Biochemist: Which surface of the target does the binder cover?

Structural biologist: The starting nanobody covers a loop, part of a helix and neighbouring strands of an HTH domain-containing protein from Haloarchaeobius. All structures and outcomes here are computed rather than measured.

Biochemist: The target's sequence is: MAPTDSHPTDTRTAELWVRSHSPFGAAPERATVLDSLETLEEAGYFDDVAARLWGKRVGLSTMAARTEEGTEILDRVTDFRTWAERNDATIDQFFEKRMMDSQLVNESYLVQELPTLALAEYENGEVVHVAPCIIDGTLQTVEDRVATIEADAEGEIAQRELAPASVR

The starting nanobody is: QVQLVEYGGGSVQAGGYLRLSCVASGSLSSDYAVGWYRQAPGKERELVASINYGGNAEYADSVKGRFTISRDNAKNTVYLQMNSLKPEDTAVYYCAAINELRDRYDYWGQGTQVTVSS

Co-folded model of the target and the binder:
Amino acid sequence: MAPTDSHPTDTRTAELWVRSHSPFGAAPERATVLDSLETLEEAGYFDDVAARLWGKRVGLSTMAARTEEGTEILDRVTDFRTWAERNDATIDQFFEKRMMDSQLVNESYLVQELPTLALAEYENGEVVHVAPCIIDGTLQTVEDRVATIEADAEGEIAQRELAPASVR
Amino acid sequence: QVQLVEYGGGSVQAGGYLRLSCVASGSLSSDYAVGWYRQAPGKERELVASINYGGNAEYADSVKGRFTISRDNAKNTVYLQMNSLKPEDTAVYYCAAINELRDRYDYWGQGTQVTVSS
């Protein structure tokens, strides 16, 4: 084991959720966002960046929809709503719950709709930001948030390169 | 590194059927959709059908109702069932793996010839 003087720092991670799409449709802007996040990870701003796919919706009341993946997605949405409530942010219009009708069985069921692109940021395992969101009446898209992160990271990385090695 | 290989091409009379297979040499992650493309002589390559990891399929209007794409992730294989074939379906058929997170075609097969005679 190599000796190291590293001190504990806050763990900063990001999770990008991307909707699976039809290649017959328009090309999405998601590749640029992922490239930016991975660059920030390589530069050391994020300790980990994970990219995941989700569908358009997840059923809330069927056993078939409670797969391991579906459960994980719904747990994430619960965490995002908790963050939004604590920070006076609104995410509901991007994460709507909707009643759907099954013509095959003539029944209604509740679904969780999911956005085409969502970014969650974590510090020490706790959600610290979710995009898209509305704060103070202003929409912050995933792209808006990444631009803010990039600006913050540039300042932080520059400060690290100038800081004396002896300071903790 | 994944290689894709197409199987099942051949010659058939109009109104006939064929089933193509696209076999991957290794596991494709859940980030990949697989598409079937075709290219007739003198024409541009066109997307015929695609299927994502979860089994959601899409089709070109020209084949809708006649072709069916399906996916067996455990076998690393994607199938294209082609029914009611027409001479216009004559082409080299290729499968491709599309990284959905990056919108990039990472792997292509070498193609298999389908010929539909009148």

Numbering is sequential along each chain, with no antibody scheme. What does Leu101→His do in the first trial?

Structural biologist: Leu101, in the binder's CDR3, rests against the target's strand residues Val18, Ala51 and Leu53. The substitution is predicted to be harmful. No reliable binding pose emerges, perhaps because a polar ring suits that greasy patch poorly.

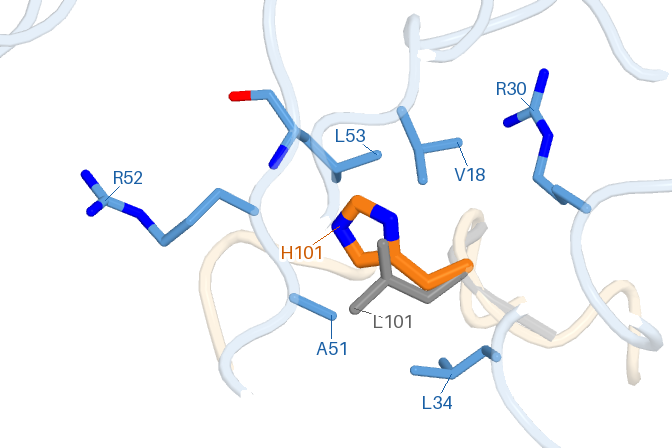
Leu101→His overlaid on the earlier pose, with the old side chain gray, the new one orange and target residues, including Val18, Ala51 and Leu53, blue. These views use one predicted model apiece and draw its polar contacts as dashes; the text follows the consensus of the predictions, so the two can differ.

Biochemist: What about Glu58→Gln with Glu100→Tyr?

Structural biologist: Glu58 in CDR2 lies against the target's Ser22 and Phe24. Glu100 in CDR3 hydrogen-bonds to target Ser20 and the His21 backbone, bonds through its own backbone to Arg30, and touches Leu53. Together the substitutions are predicted to be harmful. The pose becomes uncertain. Tyrosine may disrupt those bonds, but neither change is isolated.

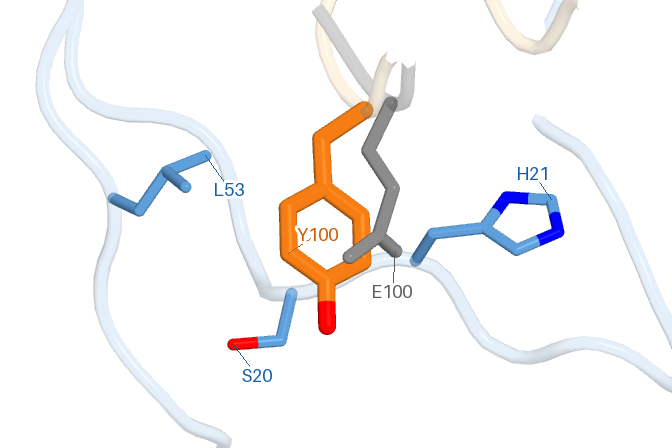
Glu100→Tyr beside target Ser20, His21 and Leu53.

Biochemist: And Tyr59→Val with Leu101→Arg?

Structural biologist: Tyr59 in CDR2 only grazes target Phe24, while Leu101 covers the strand patch. This pair is predicted to be harmful, and gives no dependable pose. A charge on nonpolar surface is a plausible cause, though the valine could contribute.

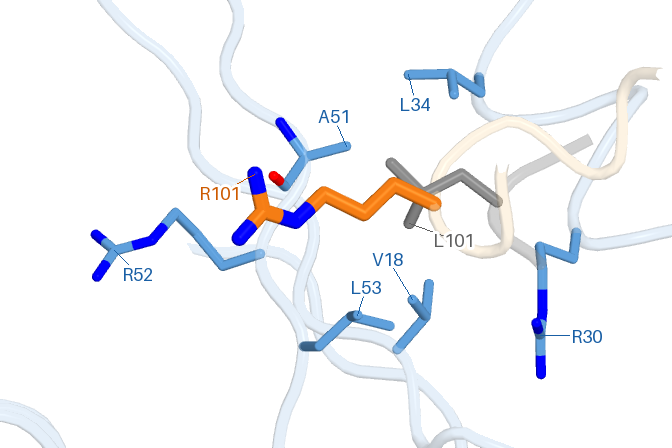
Leu101→Arg near target Val18, Ala51 and Leu53.

Biochemist: How does Glu58→Asp fare?

Structural biologist: Glu58 touches target Ser22 and Phe24 without a hydrogen bond. Shortening it is predicted to be helpful, so this design becomes the current lead. Asp58 keeps both contacts and gains a hydrogen bond to Ser22, probably because its carboxylate sits at a better distance.

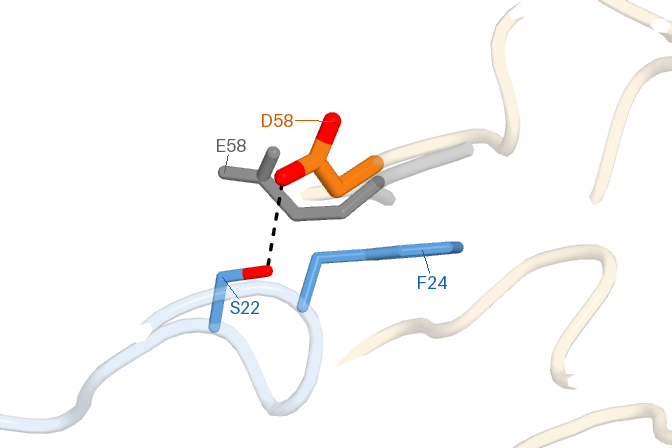
Glu58→Asp beside target Ser22 and Phe24.

Biochemist: What happens with Leu101→Phe?

Structural biologist: Leucine still sits on target Val18, Ala51 and Leu53. The ring is predicted to be harmful, and the current lead stands. Phe101 additionally reaches target Leu34 and Arg52, but binder Ser50 loses its contact with target Pro23, and binder Asp103 its hydrogen bond to His21. The extra bulk may shift the nanobody, so touching more locally need not help overall.

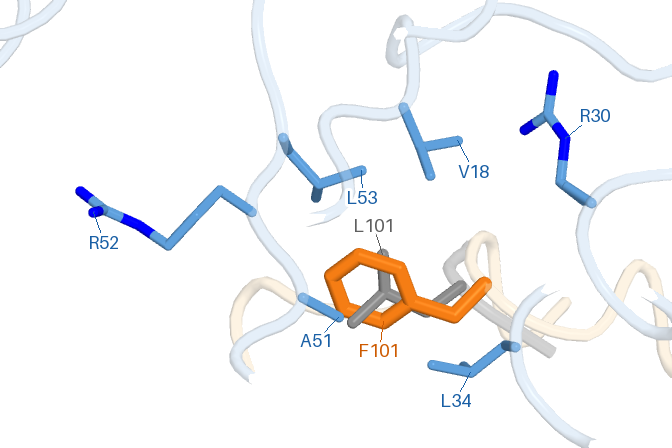
Phe replacing Leu101 among target Val18, Leu34, Ala51, Arg52 and Leu53.

Biochemist: And Gly54→Asn together with Asp58→Glu?

Structural biologist: Gly54 in CDR2 has no lasting target contact, whereas Asp58 bonds to target Ser22 and touches Phe24. The combination is predicted to be very harmful. No trustworthy pose remains. Restoring glutamate presumably sacrifices the Ser22 bond, but the starting design holds a pose with Glu58, so asparagine may share the blame.

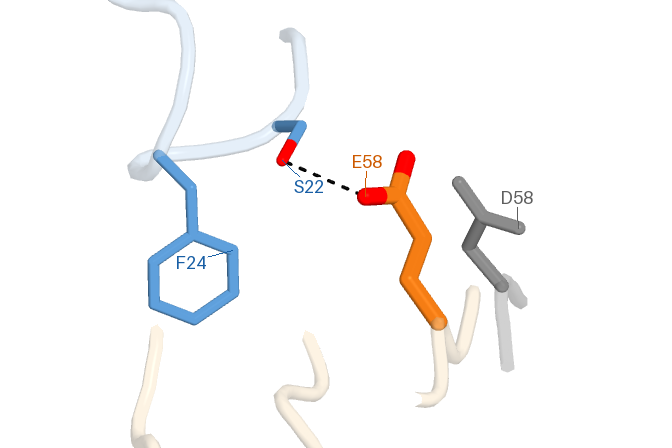
Asp58→Glu next to target Ser22 and Phe24.

Biochemist: What does Asn52→Thr do?

Structural biologist: The binder's Asn52, in CDR2, hydrogen-bonds to target Ser20. Threonine here is predicted to be harmful. It only brushes Ser20, and binder Ile98 loses its contact with target Pro23. The shorter, branched side chain probably cannot reach far enough to make the bond.

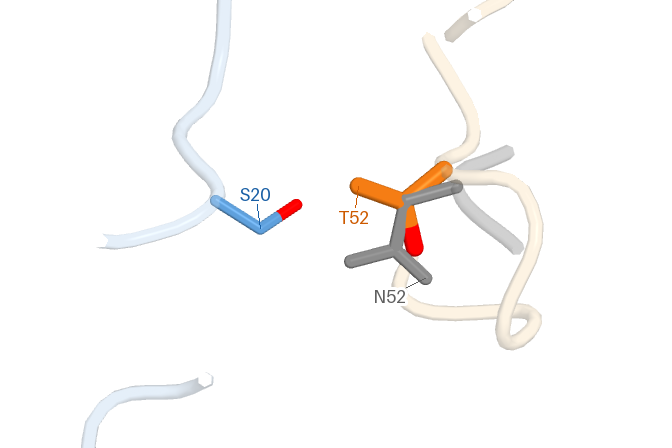
Asn52→Thr beside target Ser20.

Biochemist: What about Asp31→Asn with Asp103→Trp?

Structural biologist: Asp31 in CDR1 skims target Leu53. In the current lead, Asp103 in CDR3 hydrogen-bonds to target His21, touches Ala27 and forms a salt bridge with Arg30. Replacing both is predicted to be helpful, and both substitutions carry forward. Asn31 still skims Leu53, while Trp103 spreads across the target loop at His21, Ser22, Pro23, Ala27 and Pro28. A broad ring against these prolines may outweigh the lost polar bonds, though neither substitution is tested alone.

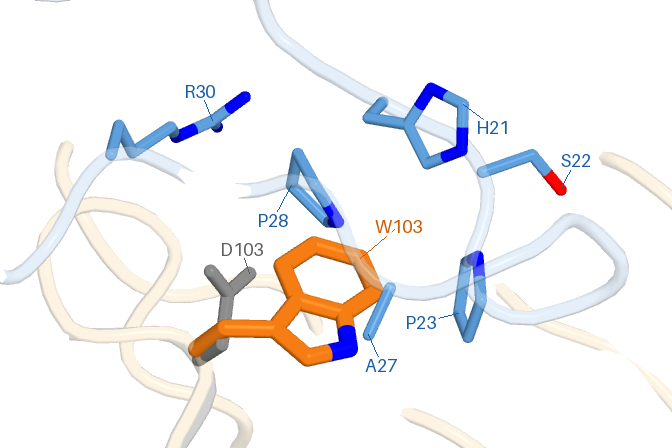
Asp103→Trp with target His21, Ser22, Pro23, Ala27, Pro28 and Arg30.

Biochemist: How does Leu101→Ile compare?

Structural biologist: Leu101 contacts target Val18, Ala51 and Leu53. Its isomer is predicted to be helpful, giving a new current lead. Ile101 leaves Val18, nestles against Leu34, Ala51, Arg52 and Leu53, and makes a backbone hydrogen bond to target Arg30. Branching nearer the backbone may seat CDR3 better without adding bulk.

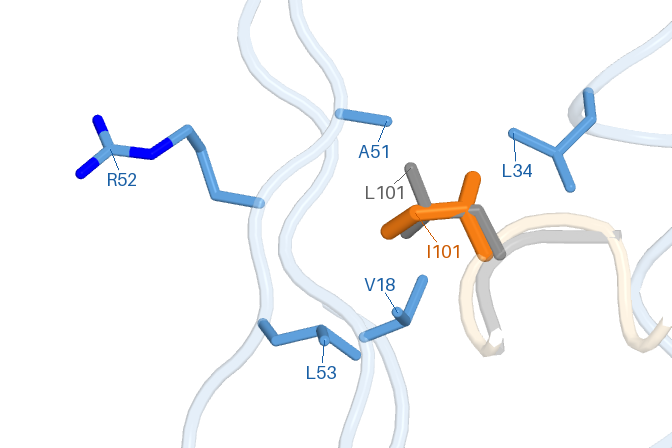
Leu101→Ile among target Val18, Leu34, Ala51, Arg52 and Leu53.

Biochemist: And Ile101→Phe with Tyr105→Pro?

Structural biologist: Ile101 has that packing and the Arg30 bond, while Tyr105 in CDR3 makes only glancing contact with target Pro23. These two are predicted to be strongly harmful. Phe101 adds Val18 but loses the Arg30 bond, and Pro105 makes no stable contact. Binder Asp58 gains packing against target Ser22, but Glu100 loses its packing on Ser20 and its bonds to the His21 backbone and Arg30. Either the bulky ring or the rigid proline could be distorting CDR3.

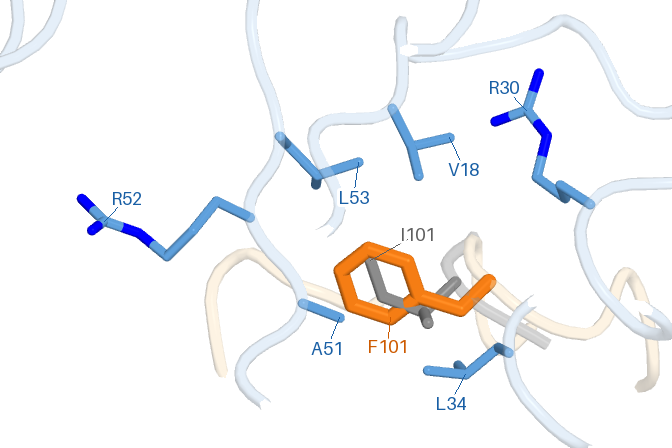
Ile101→Phe near target Val18, Arg30, Leu34 and Leu53.

Biochemist: What comes of Ile101→Asn?

Structural biologist: Isoleucine lies between the target's helix residue Leu34 and the strand carrying Ala51 and Leu53. Asparagine is predicted to be very harmful. The model finds no convincing pose. As with histidine, a polar group probably pays to shed its water here and gains little in return.

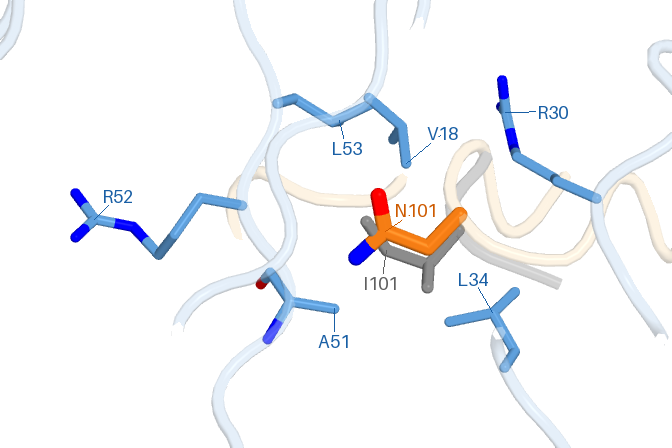
Ile101→Asn overlaid on the earlier pose, near target Leu34, Ala51 and Leu53.

Biochemist: And Tyr59→Phe?

Structural biologist: Tyr59 sits at the fringe, just brushing target Phe24. Removing its hydroxyl is predicted to be harmless, with about the same result, so the current lead stays. Phe59 brushes Phe24 too, and binder Asp58 picks up packing against target Ser22. The hydroxyl appears to contribute little.

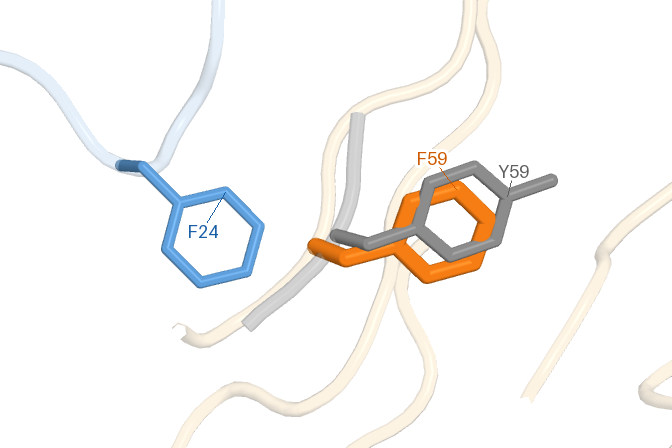
Tyr59→Phe beside target Phe24.

Biochemist: What does Gly54→Thr do?

Structural biologist: Gly54 has no persistent partner on the target. This substitution is predicted to be harmless but brings no gain, and is not kept. Thr54 finds no steady partner either, which suggests there is room for a small side chain.

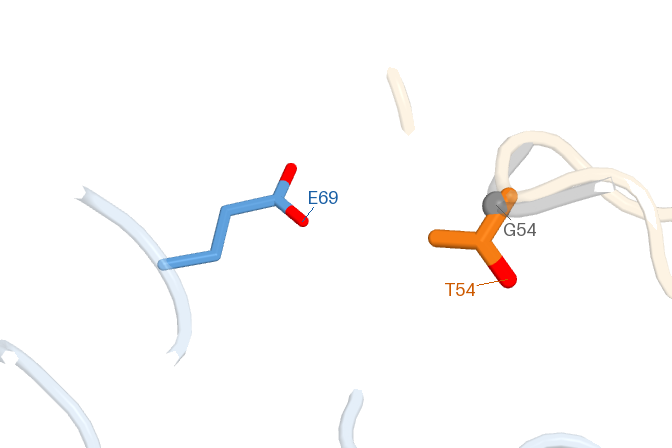
Gly54→Thr shown with target Glu69.

Biochemist: And Gly54→Thr combined with Ile101→Phe?

Structural biologist: Gly54 makes no regular contact, while Ile101 packs on the helix and strand and bonds to target Arg30. The pair is predicted to be severely harmful. Thr54 grazes the target's Ser20 and Gly55, and Phe101 again reaches Val18 but lacks the Arg30 bond. Since threonine alone is neutral, phenylalanine is the likely cause, consistent with a site that fits a smaller side chain.

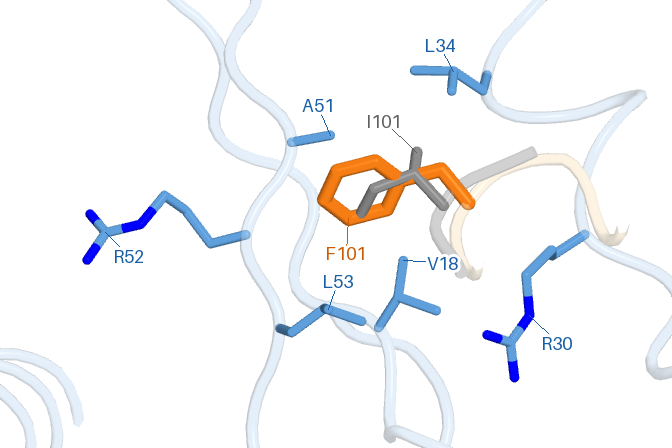
Ile101→Phe with target Val18, Arg30, Leu34, Ala51 and Leu53.

Biochemist: What about Glu100→Ser?

Structural biologist: Glu100 bonds to target Ser20, the His21 backbone and Arg30, and lies against Ser20 and Leu53. Serine is predicted to be very harmful. It retains the backbone bond to Arg30 and the Leu53 contact but loses Ser20 and His21, and binder Asn52 also loses its bond to Ser20. Glutamate's reach and carboxylate seem to hold this polar network together.

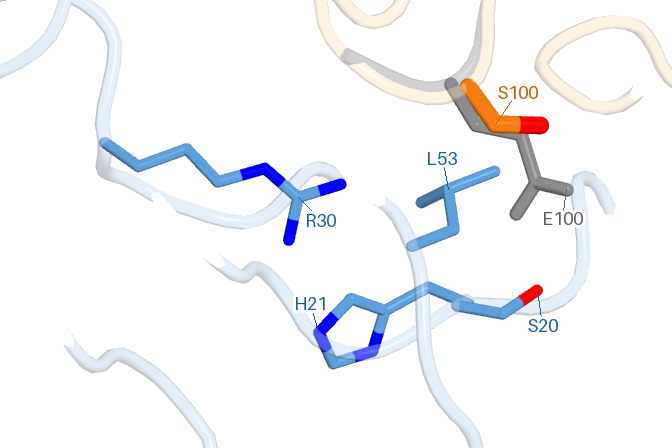
Glu100→Ser near target Ser20, His21, Arg30 and Leu53.

Biochemist: Which design comes out best overall?

Structural biologist: The one carrying Asp31→Asn, Glu58→Asp, Leu101→Ile and Asp103→Trp. It is predicted to be far better than the start, with a confidently modelled interface in which Asn31 now packs against target Leu53.

Its sequence is: QVQLVEYGGGSVQAGGYLRLSCVASGSLSSNYAVGWYRQAPGKERELVASINYGGNADYADSVKGRFTISRDNAKNTVYLQMNSLKPEDTAVYYCAAINEIRWRYDYWGQGTQVTVSS

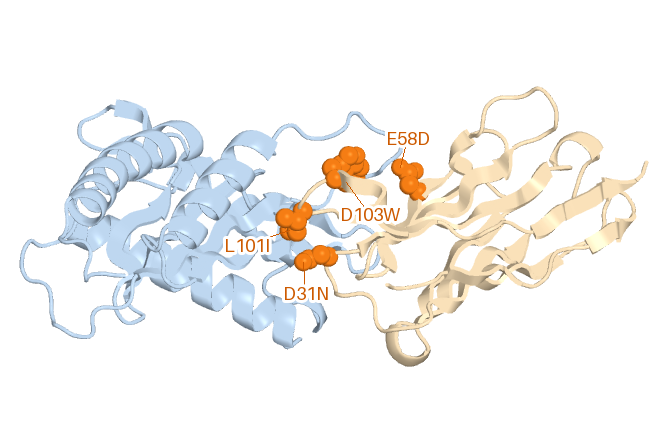
The whole final complex, with the target pale blue, the binder pale orange and side chains that differ from the start as orange spheres.

Biochemist: So what does this target want from a binder?

Structural biologist: The predictions favor a CDR3 that combines precise polar bonds with well-fitted packing. Binder position 100 suits glutamate, reaching target Ser20 and His21. Position 101 suits a medium-sized aliphatic residue, with isoleucine the best tried, against target Leu34, Ala51 and Leu53. Tryptophan at 103 covers the loop around target Pro23 and Pro28, though its benefit appears only alongside Asn31. In CDR2, they favor Asn52 and the short Asp58, bonding to target Ser20 and Ser22 respectively.

Other modelled contacts go untested by substitution. Binder Arg102 forms salt bridges with target Asp35 and Glu38, while binder Leu47, Ser50, Ala60 and Ile98 cradle target Pro23 and Phe24.

The predictions argue against polar or aromatic residues at 101, and against shortening the side chains at 52 or 100. At the margins, Thr54 and Phe59 are each tolerated but offer no predicted advantage.